# Side-chain replacements in a minibinder against a barstar domain protein

The target is a barstar (barnase inhibitor) domain-containing protein from Micromonospora, possibly a single domain of it.

Target sequence: MIEGYAFGLPSWLSIADACPTDASGERTVLPAARARSRAGLFTALVGALDLPGHVGRNWDALADSLRDRLDAGPLTLVVDEAAQLLADEPVGHLGLLLAVLGGAAGDAPHPLRVVLRDAPERVPDVRRRTARALPRR

Starting binder sequence: SKDMFQLIYEEIENSPDTEEEIAKKAEAEARRRGEPEFTPSLIMRLVKFFAEQLRLYEEANGIRRRR

The two are predicted to dock like this:
Amino acid sequence: MIEGYAFGLPSWLSIADACPTDASGERTVLPAARARSRAGLFTALVGALDLPGHVGRNWDALADSLRDRLDAGPLTLVVDEAAQLLADEPVGHLGLLLAVLGGAAGDAPHPLRVVLRDAPERVPDVRRRTARALPRR
Amino acid sequence: SKDMFQLIYEEIENSPDTEEEIAKKAEAEARRRGEPEFTPSLIMRLVKFFAEQLRLYEEANGIRRRR
């Protein structure tokens, strides 16, 4: 069903078929085609967030880097071709990413917006994968 | 066969324990499983995220919070 989608998702996360036109703060794009694996995700995020090359390739380092970035100002992260995001990994990895993004969004002084974007024909798949990334009873 | 991610969510949904107590139990479980990626800081991030998701779900469905 559509539980945990637009109605149950946190305010910082949305799923769309178009790029937002009213981005708050800096907008940056994460090309999910290059982020199908965990390793690819960290590499793509280093590029998208303009992080130092020595940043650790782990979830805690990502959380710290996002926190530091959001200290400087608001950020809108647009994930292009979002159906491909961590698609080569078990669904739990998408869940870990969402938790890290949510922690940064909740802890930082400036807002984070994350838009999972794809072509209209792939939006239902993005919706389904996002819903499955949240645990169910 | 539930991974650490799902185990933590189920504790948040079903346990009367505080977020700190749940996080400590999850830390012990991750250590027992040999899952070093689940550091104490990552676990606390997960706990807070799941508590927020549960609140959002309950609000969207008109479910009142229980103690």
């Amino acid at each position: 069903m559509i539980e945990g989608y637009a109605f149950g998702l946190p305010s910082w996360l949305s799923i769309a078929d178009a790029c937002p036109t009213d981005a708050s703060g800096e907008r940056t794009v994460l090309p999910a085609a290059r982020a199908r694996s965990r390793a690819g995700l960290f590499t793509a995020l280093v590029g998208a967030l303009d992080l130092p090359g020595h940043v650790g390739r782990n979830w805690d380092a990502l959380a710290d880097s996002l926190r530091d970035r959001l200290d400087a100002g608001p950020l809108t992260l647009v994930v292009d071709e979002a159906a491909q995001l961590l698609a080569d990994e078990p669904v739990g990895h998408l869940g870990l990413l969402l938790a890290v993004l949510g922690g940064a969004a909740g802890d930082a002084p400036h807002p984070l917006r994350v838009v999972l974007r794809d072509a209209p024909e792939r939006v239902p798949d993005v919706r389904r994968r996002t819903a499955r990334a949240l645990p169910r009873r | 066969s539930k991974d650490m991610f799902q185990l933590i969510y189920e504790e948040i949904e079903n346990s009367p324990d505080t977020e700190e107590e749940i996080a400590k139990k999850a830390e012990a479980e991750a250590r027992r499983r040999g899952e070093p990626e689940f550091t104490p800081s990552l676990i606390m991030r997960l706990v807070k995220f799941f508590a927020e998701q549960l609140r959002l779900y309950e609000e969207a469905n008109g479910i009142r919070r229980r103690r």

All structures and binding changes described here are computational predictions, not experimental observations.

## Mutant 1: F5Y

Binder Phe5, in helix 1, rests against target Gly95, Leu96 and Ala133. Tyrosine is predicted to be advantageous, making this mutant the incumbent, the best design so far. The ring covers target Gly92, Gly95 and Leu96, and a new hydrogen bond to the Ala133 backbone may explain the gain.

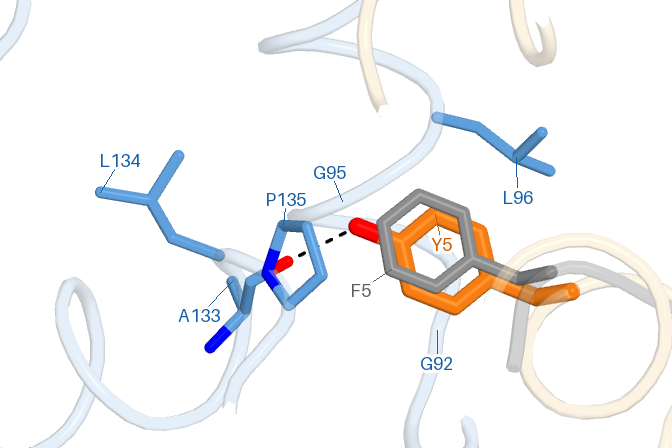
F5Y beside target Gly92, Gly95, Leu96 and Ala133, with the old side chain gray, the new one orange and target residues blue. Dashes in these pictures mark polar contacts in a single prediction; only those that persist from model to model count as bonds in the text.

## Mutant 2: R45G/F49A/L56F

In binder helix 3, Arg45 forms salt bridges with target Asp60 and Asp64, Phe49 contacts target Leu98, Ala99 and Leu134, and Leu56 grazes target Pro10. The combination is predicted to be severely damaging, and the incumbent stays. No reliable binding arrangement emerges. Losing both the salt bridges and a large hydrophobic ring is the likely cause, though the replacements are not separated.

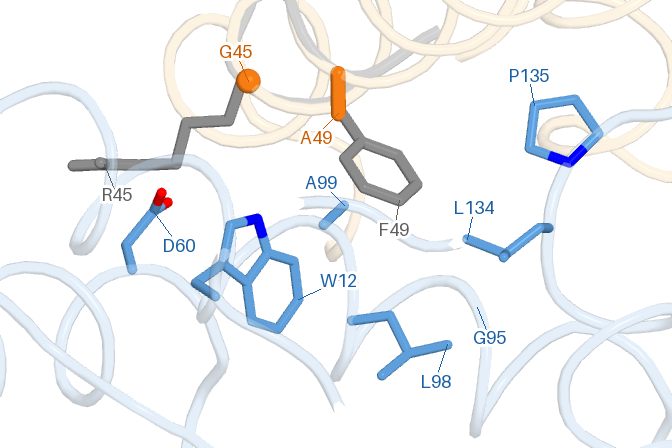
F49A and R45G overlaid on the earlier pose, near target Asp60, Leu98, Ala99 and Leu134.

## Mutant 3: S41R

Binder Ser41, in helix 3, hydrogen-bonds to target Asp60. Arginine is predicted to be advantageous and is carried forward. It trades that bond for a salt bridge with target Asp64, suggesting that a long, positive side chain suits this acidic patch.

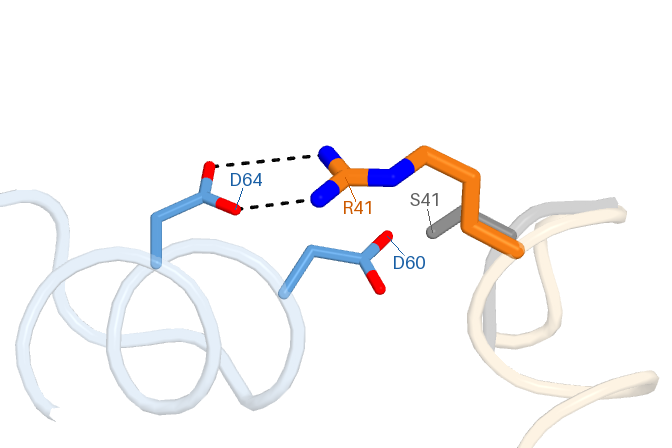
S41R with target Asp60 and Asp64.

## Mutant 4: L56V

Leu56, in binder helix 3, only brushes target Pro10. Valine is predicted to be tolerated, leaving the incumbent in place. Its contact with target Gly8 is equally faint, so neither side chain seems to contribute much.

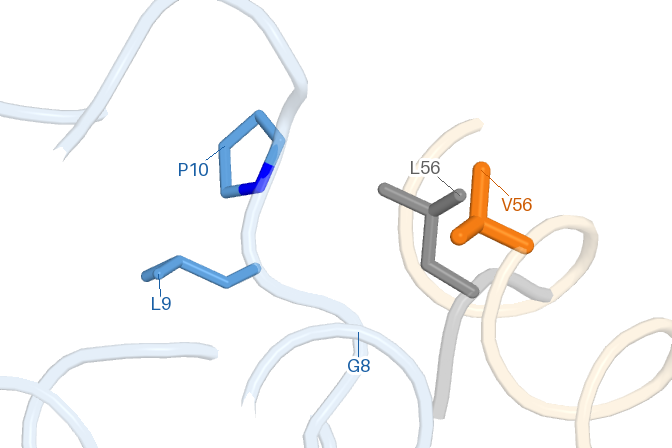
L56V near target Gly8, Leu9 and Pro10.

## Mutant 5: F50L

Binder Phe50, in helix 3, lies against target Pro135. The replacement is predicted to be advantageous, and Leu50 joins the incumbent. Leucine meets the same proline. It may fit more comfortably, but the contacts do not explain the gain.

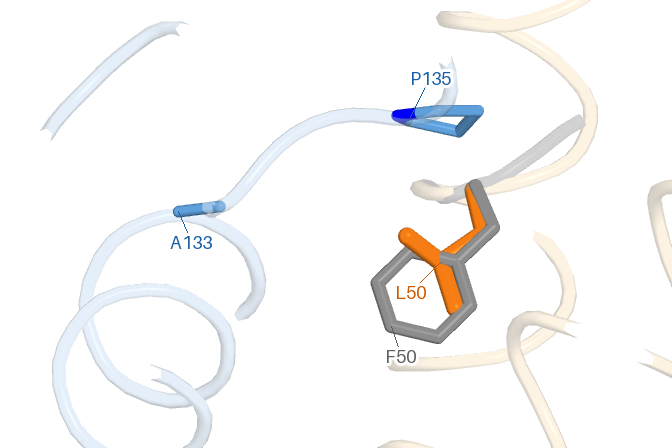
F50L beside target Ala133 and Pro135.

## Mutant 6: L46V

Leu46, in binder helix 3, makes glancing contact with target Leu96 and Ala99. Shortening it to valine is predicted to be advantageous, and the change is kept. Its own contacts stay light, while binder Asp3 gains a hydrogen bond to the target Gly92 backbone and binder Tyr5 gains contact with target Leu96. Binder Tyr57 loses a bond to the target Arg136 backbone. The benefit may come indirectly, from a small resettling of the interface.

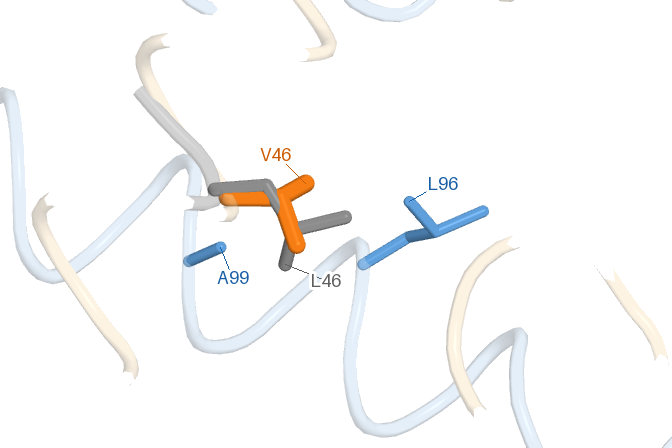
L46V with target Leu96 and Ala99.

## Mutant 7: Y9K/L54Y/R64P

Binder Tyr9, in helix 1, contacts target Leu134 and Pro135 and hydrogen-bonds to the Leu134 backbone. Binder Leu54, in helix 3, also meets Pro135, while loop residue Arg64 has no lasting target contact. Together the replacements are predicted to be advantageous, and all three enter the incumbent. Lys9 lies along target Ala133 and Leu134, Tyr54 spans target Pro135 and Arg136, and Pro64 remains unengaged. The broader reach of Tyr54 may help, but no single replacement can be credited.

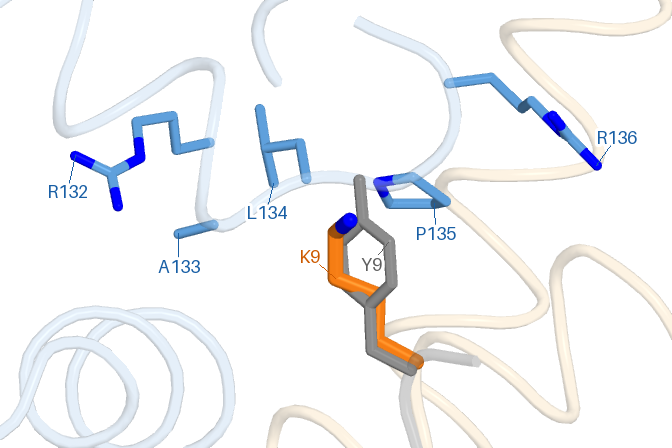
Y9K beside target Ala133, Leu134 and Pro135.

## Mutant 8: E13M/L42R/L50F

Binder Glu13, in helix 1, contacts target Pro135 and hydrogen-bonds with Arg136. In binder helix 3, Leu42 sits against target Trp59 and Leu96, and Leu50 against target Pro135. This set is predicted to be severely damaging and is dropped. The binder can no longer be placed with confidence. Forcing arginine's charge into a hydrophobic site is a plausible cause, although the mutant also removes the Glu13 side chain and undoes F50L.

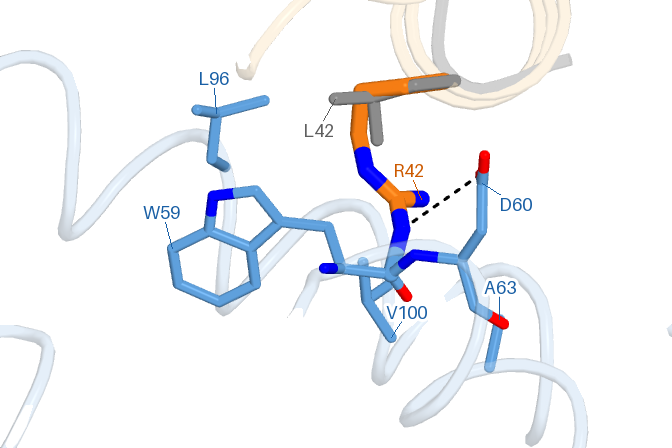
L42R among target Trp59, Asp60, Ala63, Leu96 and Val100.

## Mutant 9: D3Q

Asp3, in the binder's N-terminal loop, hydrogen-bonds to the backbone of target Gly92. Glutamine is predicted to be tolerated but is not adopted. It keeps the bond and reaches target Pro90, perhaps offset by binder Gln6 losing contact with target Val91.

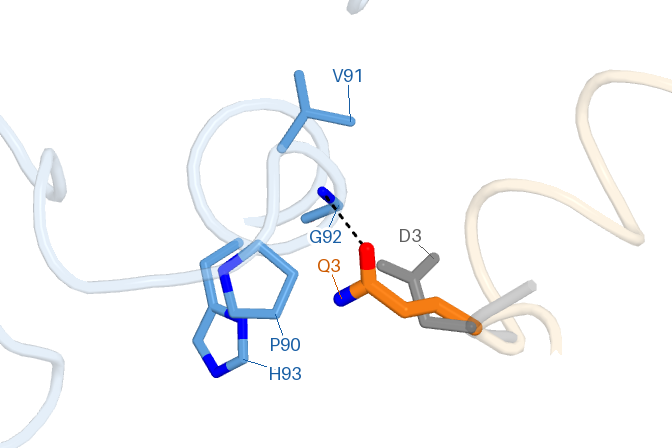
D3Q near target Pro90, Val91 and Gly92.

## Mutant 10: D3W

Tryptophan now replaces binder Asp3, the partner of target Gly92. This too is predicted to be tolerated, and the incumbent stands. The ring covers target Gly92, His93 and Leu96, but the hydrogen bond goes, as do contacts elsewhere with target Asp60, Val91 and Ala133. Gains and losses appear to cancel.

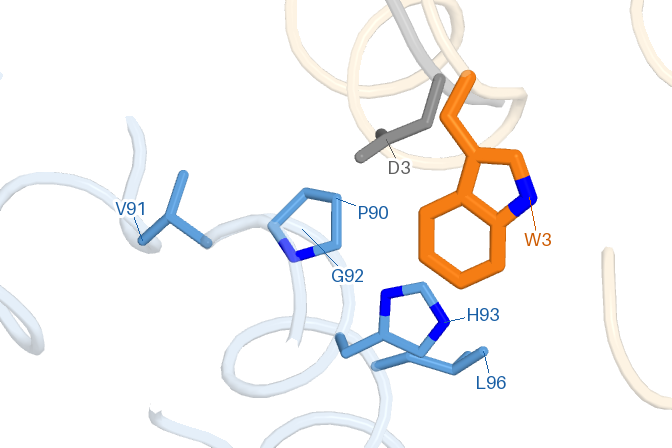
D3W beside target Gly92, His93 and Leu96.

## Mutant 11: Q6F

Binder Gln6, in helix 1, touches target Val91. Phenylalanine is predicted to be tolerated, without displacing the incumbent. It extends the contact to target Gly92 and Arg132, while binder Leu42 loses target Leu96, which may cancel the benefit.

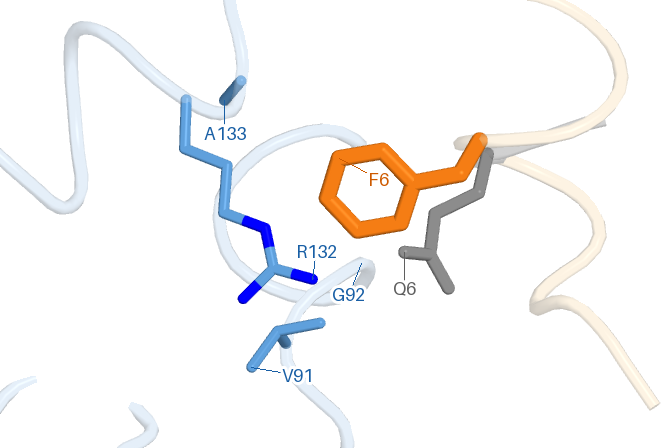
Q6F with target Val91, Gly92 and Arg132.

## Mutant 12: A60E

Ala60, late in binder helix 3, rests on target Phe7. The replacement is predicted to be neutral, so alanine stays. Glutamate keeps the contact, presumably with its charge facing solvent.

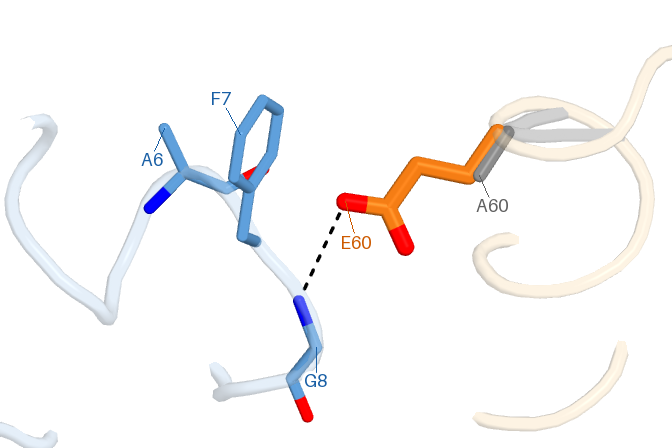
A60E beside target Phe7.

## Mutant 13: Y5I

Binder Tyr5 covers target Gly92, Gly95, Leu96 and Ala133 and hydrogen-bonds to the Ala133 backbone. Isoleucine is predicted to be damaging, and tyrosine is retained. Ile5 reaches only target Gly92 and Leu96. A flat ring probably fits the helix surface exposed by the glycines better than a branched side chain does.

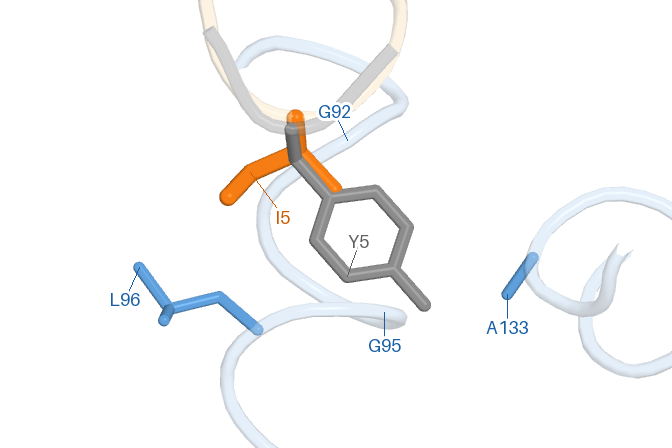
Y5I against target Gly92, Gly95, Leu96 and Ala133.

## Mutant 14: F49I

Phe49, in binder helix 3, nestles among target Leu98, Ala99, Gly102 and Leu134. This single replacement is predicted to be severely damaging and is discarded. Isoleucine meets only target Ala99 and Gly103, and binder Tyr5 and Lys9 both lose packing against target Ala133. Hydrophobicity alone seems insufficient here, and the ring's size and shape may also help seat helix 1.

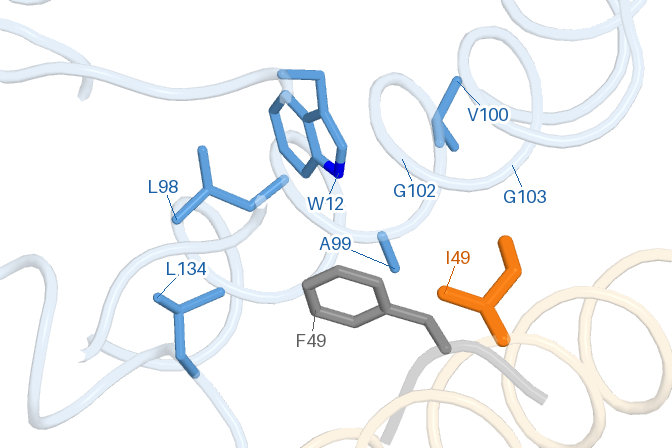
F49I among target Leu98, Ala99, Gly102, Gly103 and Leu134.

## Mutant 15: D3S

Serine takes the place of binder Asp3, which bonds to the target Gly92 backbone. It is predicted to be tolerated, and the incumbent is unchanged. Ser3 merely skims Gly92, suggesting that the hydrogen bond is dispensable.

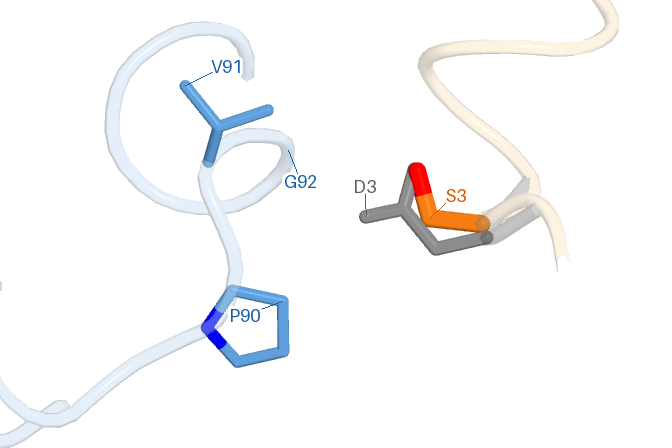
D3S near target Pro90, Val91 and Gly92.

## Mutant 16: D3A/F38S/L42F

Binder Asp3 bonds to target Gly92, binder loop residue Phe38 touches target Leu96, and binder Leu42 contacts target Trp59 and Leu96. The mutant is predicted to be severely damaging and is set aside. The binder shifts, and none of the new residues holds a steady contact. Since position 3 accepts varied side chains, the likelier cause is lost packing at 38, crowding at 42, or both.

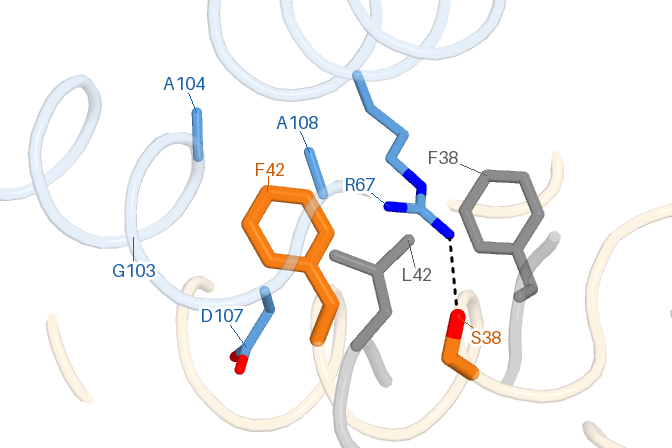
L42F and F38S, with the old binder overlaid on the new pose, near target Arg67, Gly103, Ala104 and Asp107.

## Mutant 17: K9L

Lys9, in binder helix 1, runs along target Ala133 and Leu134. Leucine is predicted to be tolerated and is not carried forward. It contacts target Pro135 instead, so a positive charge appears unnecessary here.

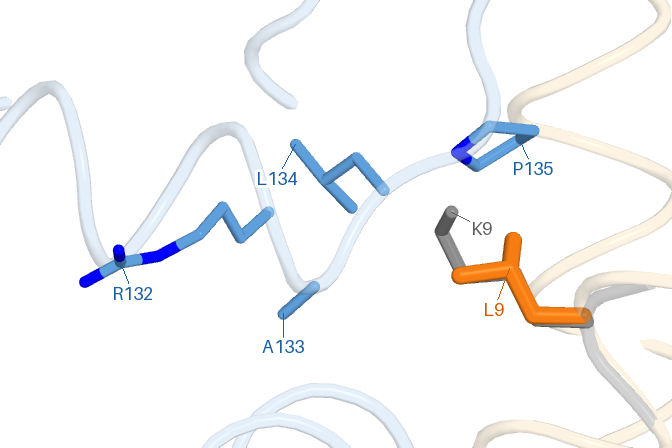
K9L beside target Ala133, Leu134 and Pro135.

## Mutant 18: Y5F/K9I/Y54D

Binder Tyr5 bonds to the target Ala133 backbone, Lys9 contacts target Ala133 and Leu134, and Tyr54 covers target Pro135 and Arg136. The combination is predicted to be tolerated, and the incumbent holds. Phe5 keeps the ring contacts without the hydrogen bond, Ile9 meets target Leu134 and Pro135, and Asp54 forms a salt bridge with target Arg136. That pairing may compensate for the lost hydroxyl, though the effects are not isolated.

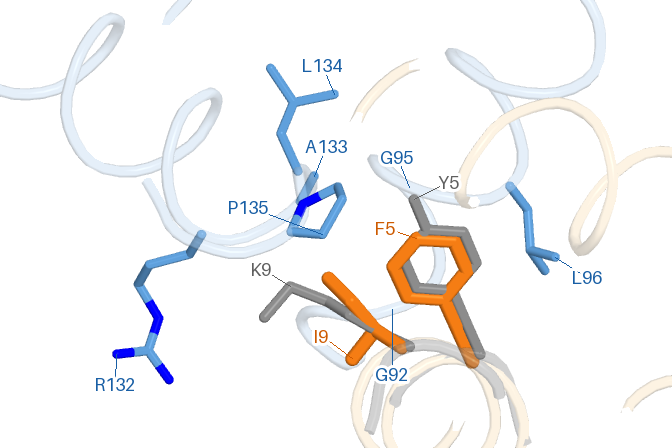
Y5F and K9I with target Gly92, Leu96, Ala133, Leu134 and Pro135.

## Mutant 19: E37K

Binder loop residue Glu37 forms a salt bridge with target Arg38 and both touches and hydrogen-bonds to target Trp59. Reversing its charge is predicted to be tolerated, though glutamate stays. Lysine loses these contacts and puts a positive charge near Arg38. The contacts do not explain the lack of a penalty.

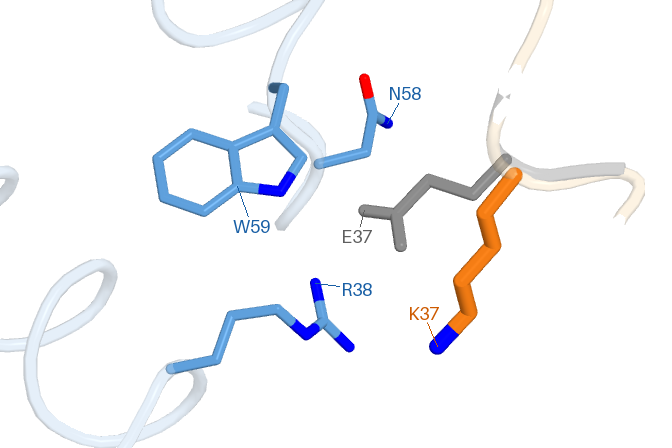
E37K near target Arg38, Asn58 and Trp59.

## The resulting design: F5Y/Y9K/S41R/L46V/F50L/L54Y/R64P

Mutant 7 is the best design overall and is predicted to bind far better than the starting binder.

Final sequence: SKDMYQLIKEEIENSPDTEEEIAKKAEAEARRRGEPEFTPRLIMRVVKFLAEQYRLYEEANGIPRRR

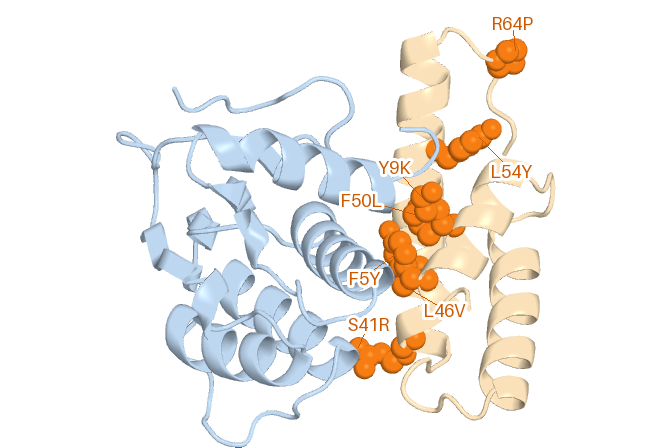
The final complex, with the target pale blue, the binder pale orange and side chains that differ from the start as orange spheres.

## What the predictions favor

The predictions favor a hydrophobic center built on binder Phe49, against target Leu98, Ala99, Gly102 and Leu134, and an aromatic ring at binder position 5, preferably tyrosine, over target Gly92, Gly95 and Leu96. Binder Phe38 and Leu42 appear to extend this center across target Leu96 and Trp59, while binder Arg41 and Arg45 complement the target's acidic Asp60 and Asp64. The evidence for positions 38, 42 and 45 comes only from combined replacements.

Elsewhere on the binder, the smaller Val46 and Leu50 are preferred to leucine and phenylalanine respectively, and positions 3, 6, 9, 37, 56 and 60 accept the single replacements tried. The predictions argue against exchanging the rings at 5 or 49 for smaller aliphatic side chains and, less certainly, against charge or extra bulk at 42 and against trimming Phe38 or Arg45.